Stepwise refinement of a minibinder against a rhodanese domain

The target was a rhodanese domain-containing protein from leotiomyceta, and the sequence used may represent one domain of it: MSNHTIASLERISREDLAKKVRAEDSKLAIIDVRDSDYIGGHILGCQNVPTNTHDYKMPELVRTLKEKETVVFHCALSQQRGPSSALKYLRERERLSEGDDALKQKVFVLDGGFQKWQEKYGMDTKLTEGYVKDLWDDY

The starting design was a 69-residue minibinder with three helices: QPTLAEVVRRLRQLAREIKAQGGRASPRQLEELQRLLVQIFELKAREKGPGAAATFTEQAIRIWVLAPP

Predicted complex (target, then binder):
Amino acid sequence: MSNHTIASLERISREDLAKKVRAEDSKLAIIDVRDSDYIGGHILGCQNVPTNTHDYKMPELVRTLKEKETVVFHCALSQQRGPSSALKYLRERERLSEGDDALKQKVFVLDGGFQKWQEKYGMDTKLTEGYVKDLWDDY
Amino acid sequence: QPTLAEVVRRLRQLAREIKAQGGRASPRQLEELQRLLVQIFELKAREKGPGAAATFTEQAIRIWVLAPP
Repeated sequence: MSNHTIASLERISREDLAKKVRAEDSKLAIIDVRDSDYIGGHILGCQNVPTNTHDYKMPELVRTLKEKETVVFHCALSQQRGPSSALKYLRERERLSEGDDALKQKVFVLDGGFQKWQEKYGMDTKLTEGYVKDLWDDY
Repeated sequence: QPTLAEVVRRLRQLAREIKAQGGRASPRQLEELQRLLVQIFELKAREKGPGAAATFTEQAIRIWVLAPP
């Protein structure tokens, strides 16, 4: 029986995630769930798994990420799509009976999503790829 | 007279307001949205030409106006 809820989801700060990306952590996976708005930049090394694919992609995603120690989900703001995707992943991981491996893997939502990430790291080419500053400018 | 950054920032603010209302824009909000999108197109077109402006304006709509949170 799943104990995962939106309220129980853990969040990771942009600063803590940036440390892992700079370290080139091979056990880190970053899942960007943006769909038509997957534009204007993304976190270096992320995998784009748009929300409209989740109904059939989640079993495969759980299997392909089983060796990762840290999995981070996010969308543009991490208010709806990111959290919902992380929850779906956790429930699918539990359903597939990934017992001991599931207990070792930490799953987070990136707090503030790509919007908050780009405010600090958009211009940093070691952390962000394909950045289009004009789309995100906050002046 | 406004910069592109200023207009994009106002577009973002207006889109947040409309979403907080359940996605229903008032007549004033719709008029302002249309005005801001025209301004974005015109400012970008001066910088990079009308093709780039059309692309940029569509991208801004996708990111700020249409995308769910």

All structures and outcomes described here were computed, not measured, with each effect on binding inferred from a predicted complex and the scoring of its interface.

In the starting model, the binder's third helix lay across a hydrophobic patch formed by target Ile39, Leu135 and Trp136. Binder Phe56, Gln59 and Ile63 gathered around target Leu135, while binder Trp64 hydrogen-bonded to its backbone and leaned on target Trp136. Nearby, binder Arg62 touched target Ser36 and Ile39. The binder's tail extended the interface, with Ala67 against target Asp37 and with Pro68 and Pro69 along target Gln79, Gln80 and Arg81. The first two helices met the target's acidic end, where binder Arg12 and Lys44 formed salt bridges with target Asp138 and Asp134, respectively.

Each round made one or two replacements in the current lead, meaning the best binder up to that point.

Round 1. The pair R12Y and P69M was inferior to the starting design by the score. Binder Arg12 had bonded to target Asp138 and the backbone of Trp136, and binder Pro69 had made backbone hydrogen bonds with target Gln80 and Arg81. The variant could not be placed reliably, so its contacts were unknown, and neither replacement could be blamed alone. The starting design remained the current lead.

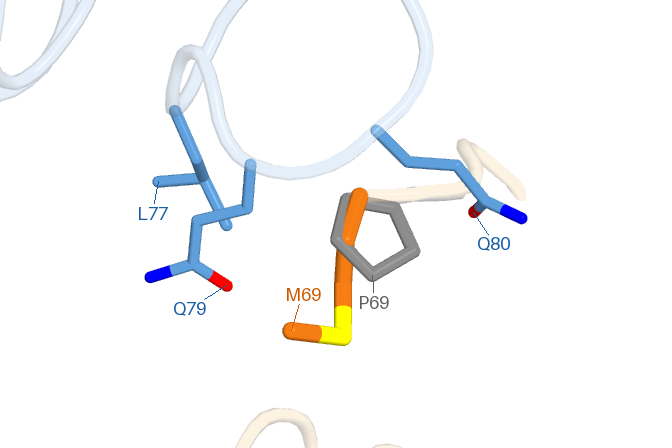
Close-up of P69M near target Leu77, Gln79 and Gln80, with the old side chain in gray, the new one in orange and target residues in blue. Only one of the repeated predictions is pictured each time, with dashes for its possible hydrogen bonds; only those that persist from model to model count as bonds in the text.

Round 2. W64H, in the third helix, was expected to enhance affinity. Like the tryptophan before it, binder His64 hydrogen-bonded to the backbone of target Leu135 and rested against target Trp136. Both side chains offer a flat ring with an NH donor. The smaller ring may have fitted more comfortably, though the unchanged contacts did not explain the gain. His64 was carried forward.

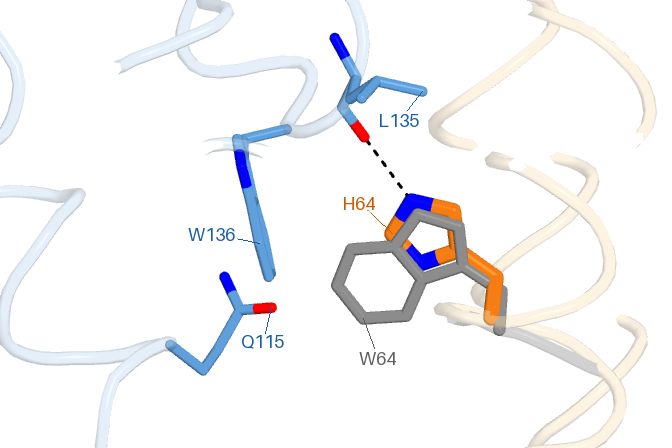
W64H is shown with target Gln115, Leu135 and Trp136.

Round 3. With P69Q at the tip of the tail, the design was inferior to the current lead by the score. Binder Gln69 gained hydrogen bonds to target Gln79 and Gln80 and kept the backbone bond with Gln80, but lost the one with target Arg81. Proline's ring restricts the backbone and may have held the tail in a shape that allowed both backbone bonds. Pro69 stayed.

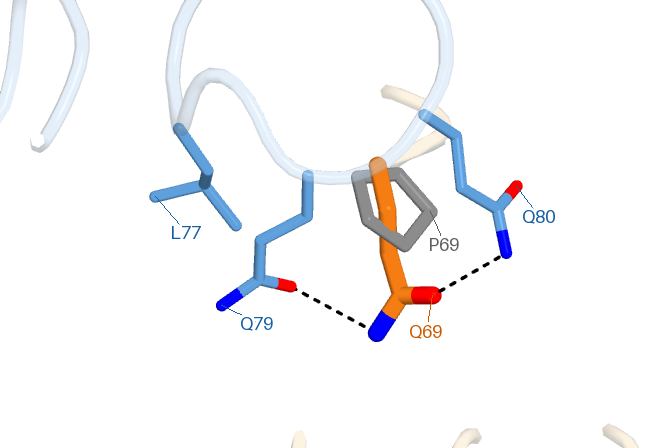
P69Q appears beside target Leu77, Gln79 and Gln80.

Round 4. H64F was expected to reduce affinity and was not kept. Binder Phe64 lay against target Leu135 and Trp136, but its ring had no donor for the hydrogen bond that histidine had made to the Leu135 backbone. This suggested that aromatic packing supplied only part of what the site favored.

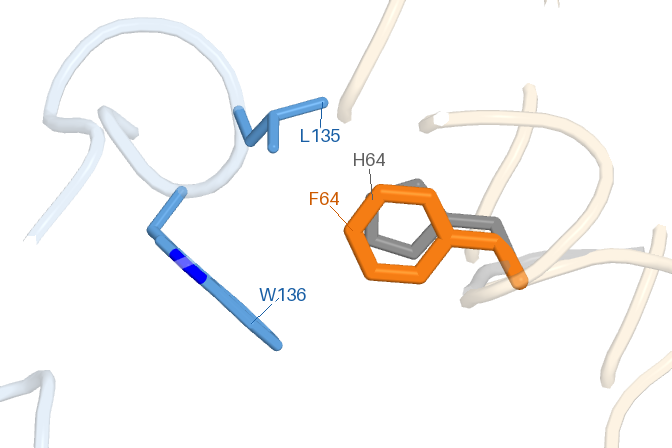
Close-up of H64F with target Leu135 and Trp136.

Round 5. Together, R12E and A67Y were far inferior by the score. In the current lead, binder Arg12 now reached target Gln115 and Asp137, and binder Ala67 sat against target Asp37. No dependable arrangement emerged for the variant. Glutamate might have been repelled by the target's acidic end, or tyrosine might have crowded the tail, but these possibilities could not be separated. Both replacements were dropped.

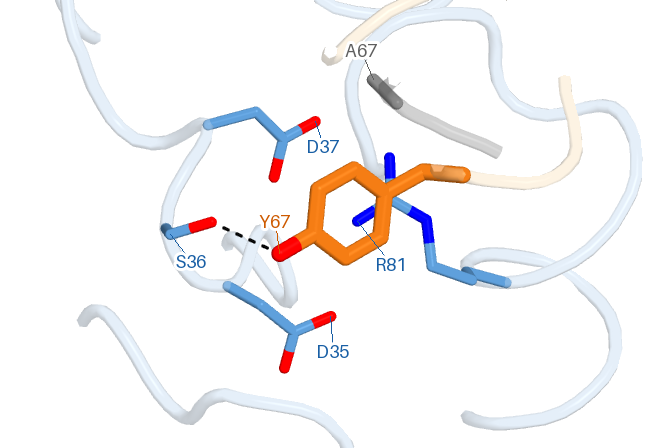
A67Y is shown among target Asp35, Ser36, Asp37 and Arg81.

Round 6. I63V left the expected affinity about the same. Although one carbon smaller, binder Val63 kept isoleucine's contacts with target Ile39, Leu135 and Trp136 and also touched target Asp37. The middle of the patch appeared to tolerate a modest change in aliphatic size. With no clear gain, the current lead retained Ile63.

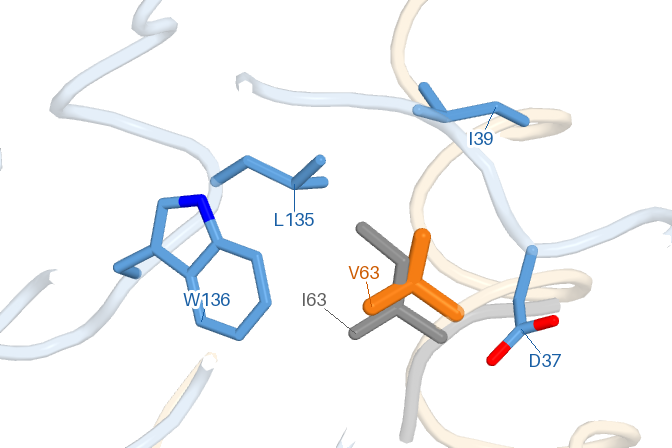
I63V is drawn with target Asp37, Ile39, Leu135 and Trp136.

Round 7. By the score, P69H was inferior, and it was set aside. Binder His69 hydrogen-bonded to target Gln79 and kept the backbone bond with target Gln80, but the bond to target Arg81 disappeared, as it had with glutamine. Elsewhere, binder Arg12 gained a hydrogen bond to the backbone of target Asp138, and binder Arg12 and His64 both reached target Tyr139. These additions apparently did not make up for the altered tail.

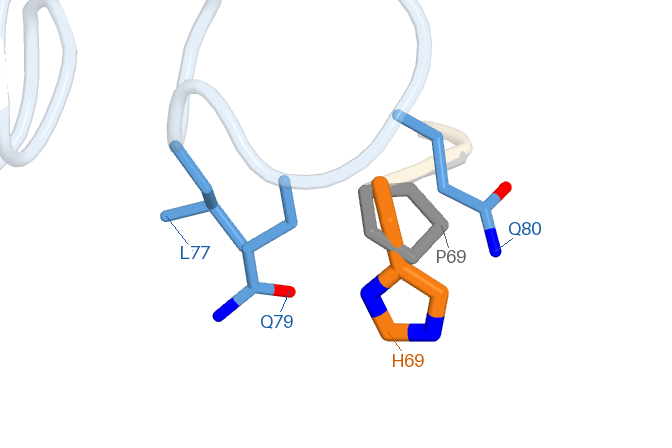
Close-up of P69H with target Leu77, Gln79 and Gln80.

Round 8. F56Q was expected to reduce affinity sharply. Binder Phe56, in the third helix, had covered target Asp134 and Leu135, and the glutamine variant had no trustworthy placement. A flexible polar side chain was probably a poor substitute for a broad nonpolar ring next to the leucine. Phe56 was retained.

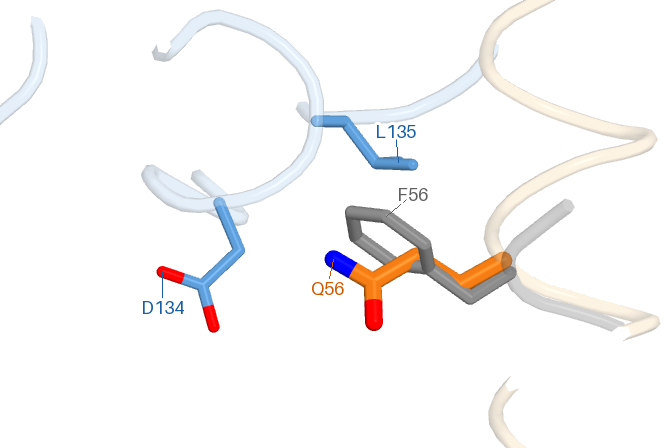
F56Q appears with target Asp134 and Leu135.

Round 9. Combining H64M with P69L gave a design far inferior by the score. Binder Met64 only grazed target Leu135, lacking histidine's hydrogen bond and its contact with target Trp136. Binder Leu69 touched target Gln80 but made neither of proline's backbone bonds. In the first helix, Arg12 gained a bond to the backbone of target Leu135, while Leu4 left target Asp134. Weakening two hydrogen-bonding sites at once plausibly caused the large drop, in unknown shares, and neither replacement was kept.

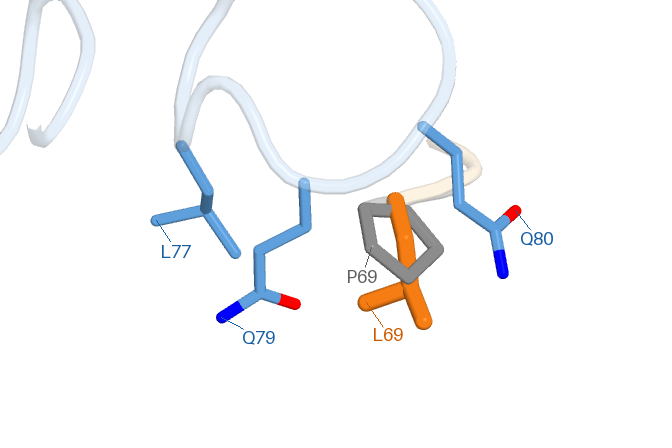
P69L is shown near target Leu77, Gln79 and Gln80.

Round 10. A60L with I63L came out roughly level with the current lead by the score. Binder Ala60 had scarcely reached target Leu135, whereas the longer Leu60 packed against it. Binder Leu63 stayed on target Leu135 and Trp136 but exchanged Ile39 for Tyr139. Binder Arg12 and His64 also met that tyrosine, binder Arg62 bonded to the backbone of target Ser36, and binder Leu4 lost target Asp134. Gains and losses may have balanced, and the pair was not adopted.

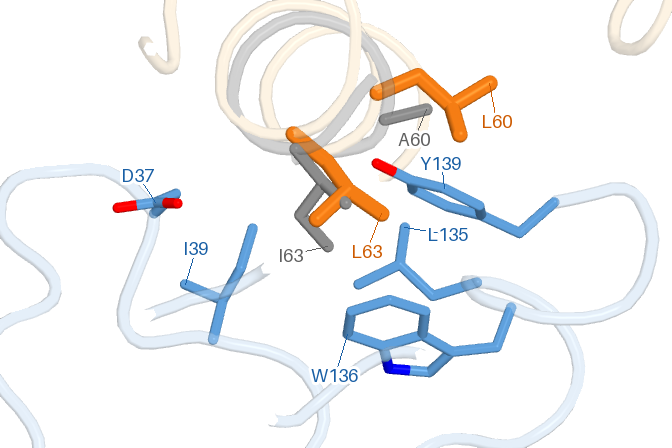
I63L and A60L are drawn with target Asp37, Ile39, Leu135, Trp136 and Tyr139.

Round 11. For Q59I, a large reduction in affinity was expected. Binder Gln59 had rested on target Ile39 and Leu135, and the variant's position on the target was uncertain. Hydrophobic neighbors do not guarantee that a hydrophobic replacement will fit. Isoleucine branches close to the backbone and may have lacked glutamine's reach and flexibility. Gln59 remained.

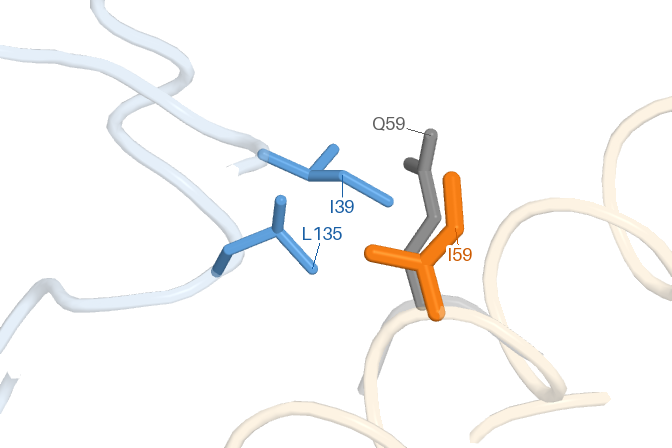
Close-up of Q59I with target Ile39 and Leu135.

Round 12. F56R proved far inferior by the score and was discarded. Arginine could in principle have paired with target Asp134, but no convincing complex was predicted. Taken with the glutamine result, this suggested that binder position 56 depended on nonpolar coverage of target Leu135, which a complementary charge could not replace.

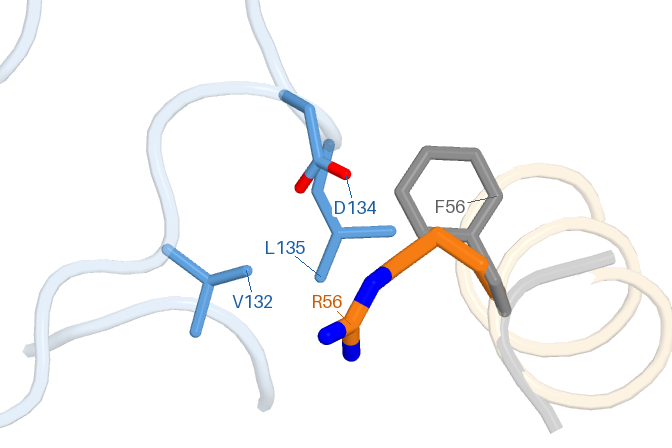
F56R is shown beside target Val132, Asp134 and Leu135.

Round 13. H64L was expected to reduce affinity greatly, so His64 stayed. Leucine had neither a donor for the backbone of target Leu135 nor a flat ring to lay against target Trp136, and the variant could not be positioned with confidence. Since phenylalanine had cost less, both ring shape and hydrogen bonding probably mattered here.

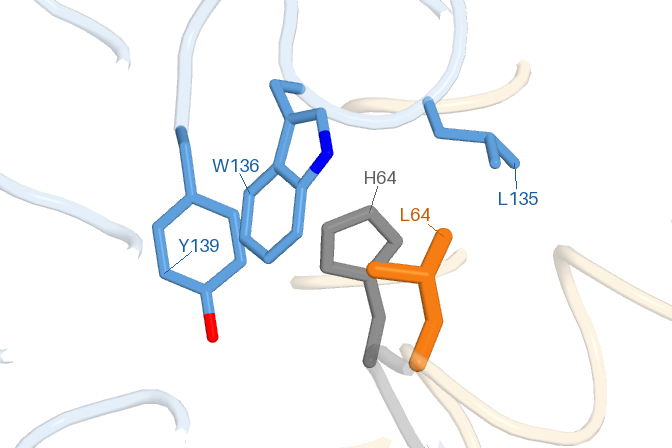
H64L appears with target Leu135, Trp136 and Tyr139.

Round 14. The combination of R12F and A60L was superior by the score and became the current lead. Binder Phe12 traded arginine's polar bonds to target Gln115 and Asp137 for packing against target Trp136 and Asp137, while binder Leu60 again reached target Leu135. Binder Arg16 took up a salt bridge with target Asp137 and touched target Tyr139. Target Asp134 lost its contacts with binder Leu4 and Lys44, but also its close approach to the like-charged binder Glu47. Broader nonpolar coverage may have helped, although neither replacement was tested alone.

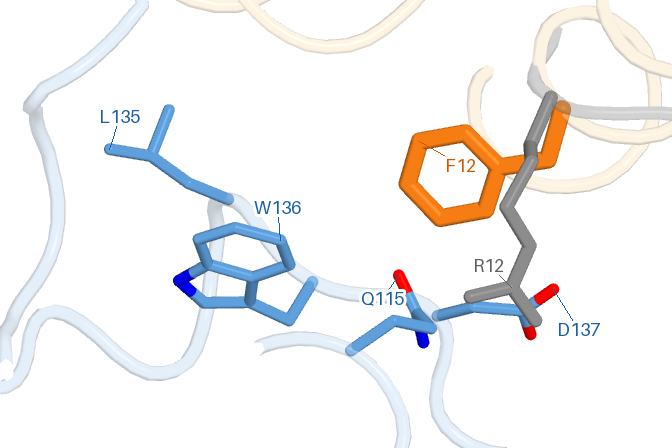
R12F is drawn with target Gln115, Leu135, Trp136 and Asp137.

Round 15. Q59I paired with P68Y was far inferior by the score, and both were rejected. Binder Gln59 had contacted target Ile39 and Leu135, and binder Pro68 had held target Arg81 through packing and a backbone hydrogen bond. The new model was too uncertain to interpret. Because Q59I alone had caused a large drop in an earlier lead, this round said little about Tyr68.

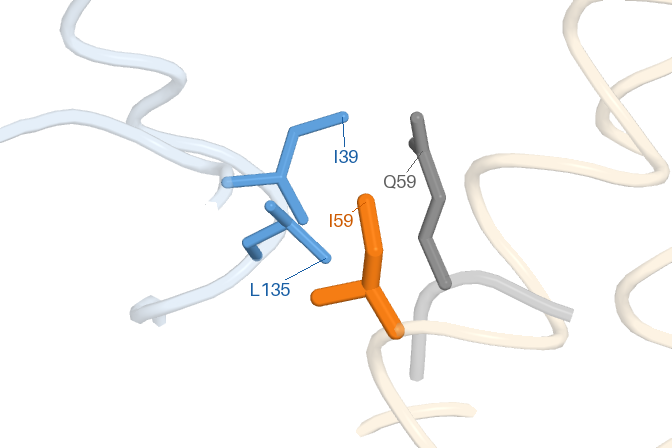
Q59I is shown next to target Ile39 and Leu135.

Round 16. L37A in the second helix and G51E in the third were together expected to enhance affinity, and both were carried forward. Neither position touched the target consistently, before or after. Elsewhere, binder Lys44 regained its salt bridge with target Asp134, and binder Arg9 and Phe12 settled against target Asp138. Phe12 left target Trp136 and Asp137, and binder Arg16 lost its salt bridge to the latter. The replacements may have adjusted how the helices sat together, but the contacts showed no direct cause, and neither could take sole credit.

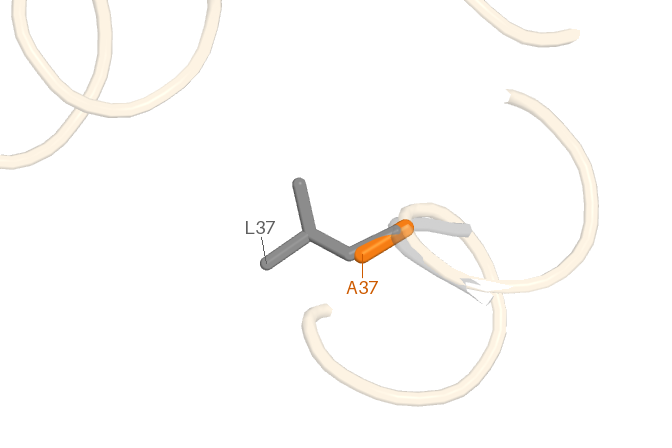
Close-up of L37A, with no target residue near enough to be drawn.

Round 17. R62Y was inferior to the current lead by the score, and Arg62 was kept. Both side chains lay against target Ser36, so the contacts did not account for the difference. Arginine's positive charge may have suited the surroundings of target Asp37, although no salt bridge was seen there.

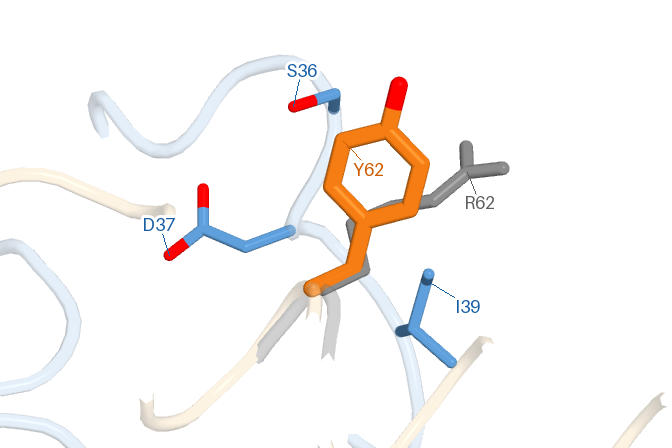
R62Y appears with target Ser36, Asp37 and Ile39.

The best design overall came from round 16 and carried R12F, L37A, G51E, A60L and W64H. It was far superior to the starting design by the score, and its interface was predicted with confidence.

Its sequence was: QPTLAEVVRRLFQLAREIKAQGGRASPRQLEELQRLAVQIFELKAREKGPEAAATFTEQLIRIHVLAPP

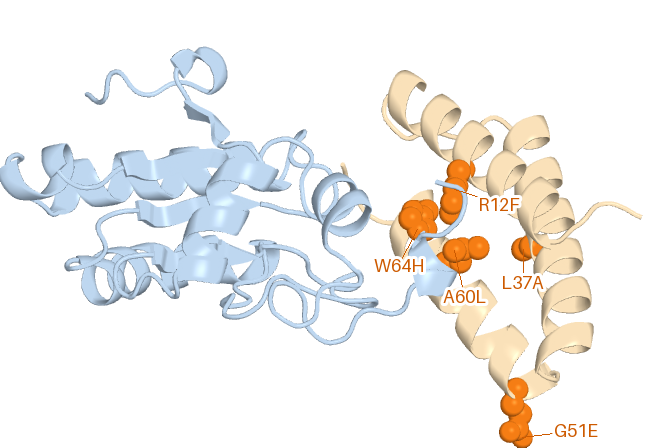
The whole final complex is shown with the target in pale blue, the binder in pale orange and the side chains that differ from the start as orange spheres.

The predictions favored a binder whose third helix covered target Ile39, Leu135 and Trp136 with closely fitted side chains. Binder position 56 did best with a nonpolar aromatic ring, and position 59 with glutamine over isoleucine. Position 63 accepted isoleucine or valine, and also leucine when Leu60 accompanied it. At position 64, the preference was for a compact ring able to donate a hydrogen bond to the backbone of target Leu135, with histidine the best of those tried.

Around this core, the models favored a tail ending in proline, with backbone hydrogen bonds to target Gln80 and Arg81. In the best design, positive side chains at binder positions 9 and 44 paired with target Asp138 and Asp134, though neither position was varied. The binder's hydrophobic Phe12 and Leu60 were supported only as a pair, as were Ala37 and Glu51 outside the contact surface. The binder choices predicted to be worth avoiding were polar or charged side chains at 56, isoleucine at 59, tyrosine at 62, side chains without a donor at 64, and giving up Pro69 for extra side-chain hydrogen bonds.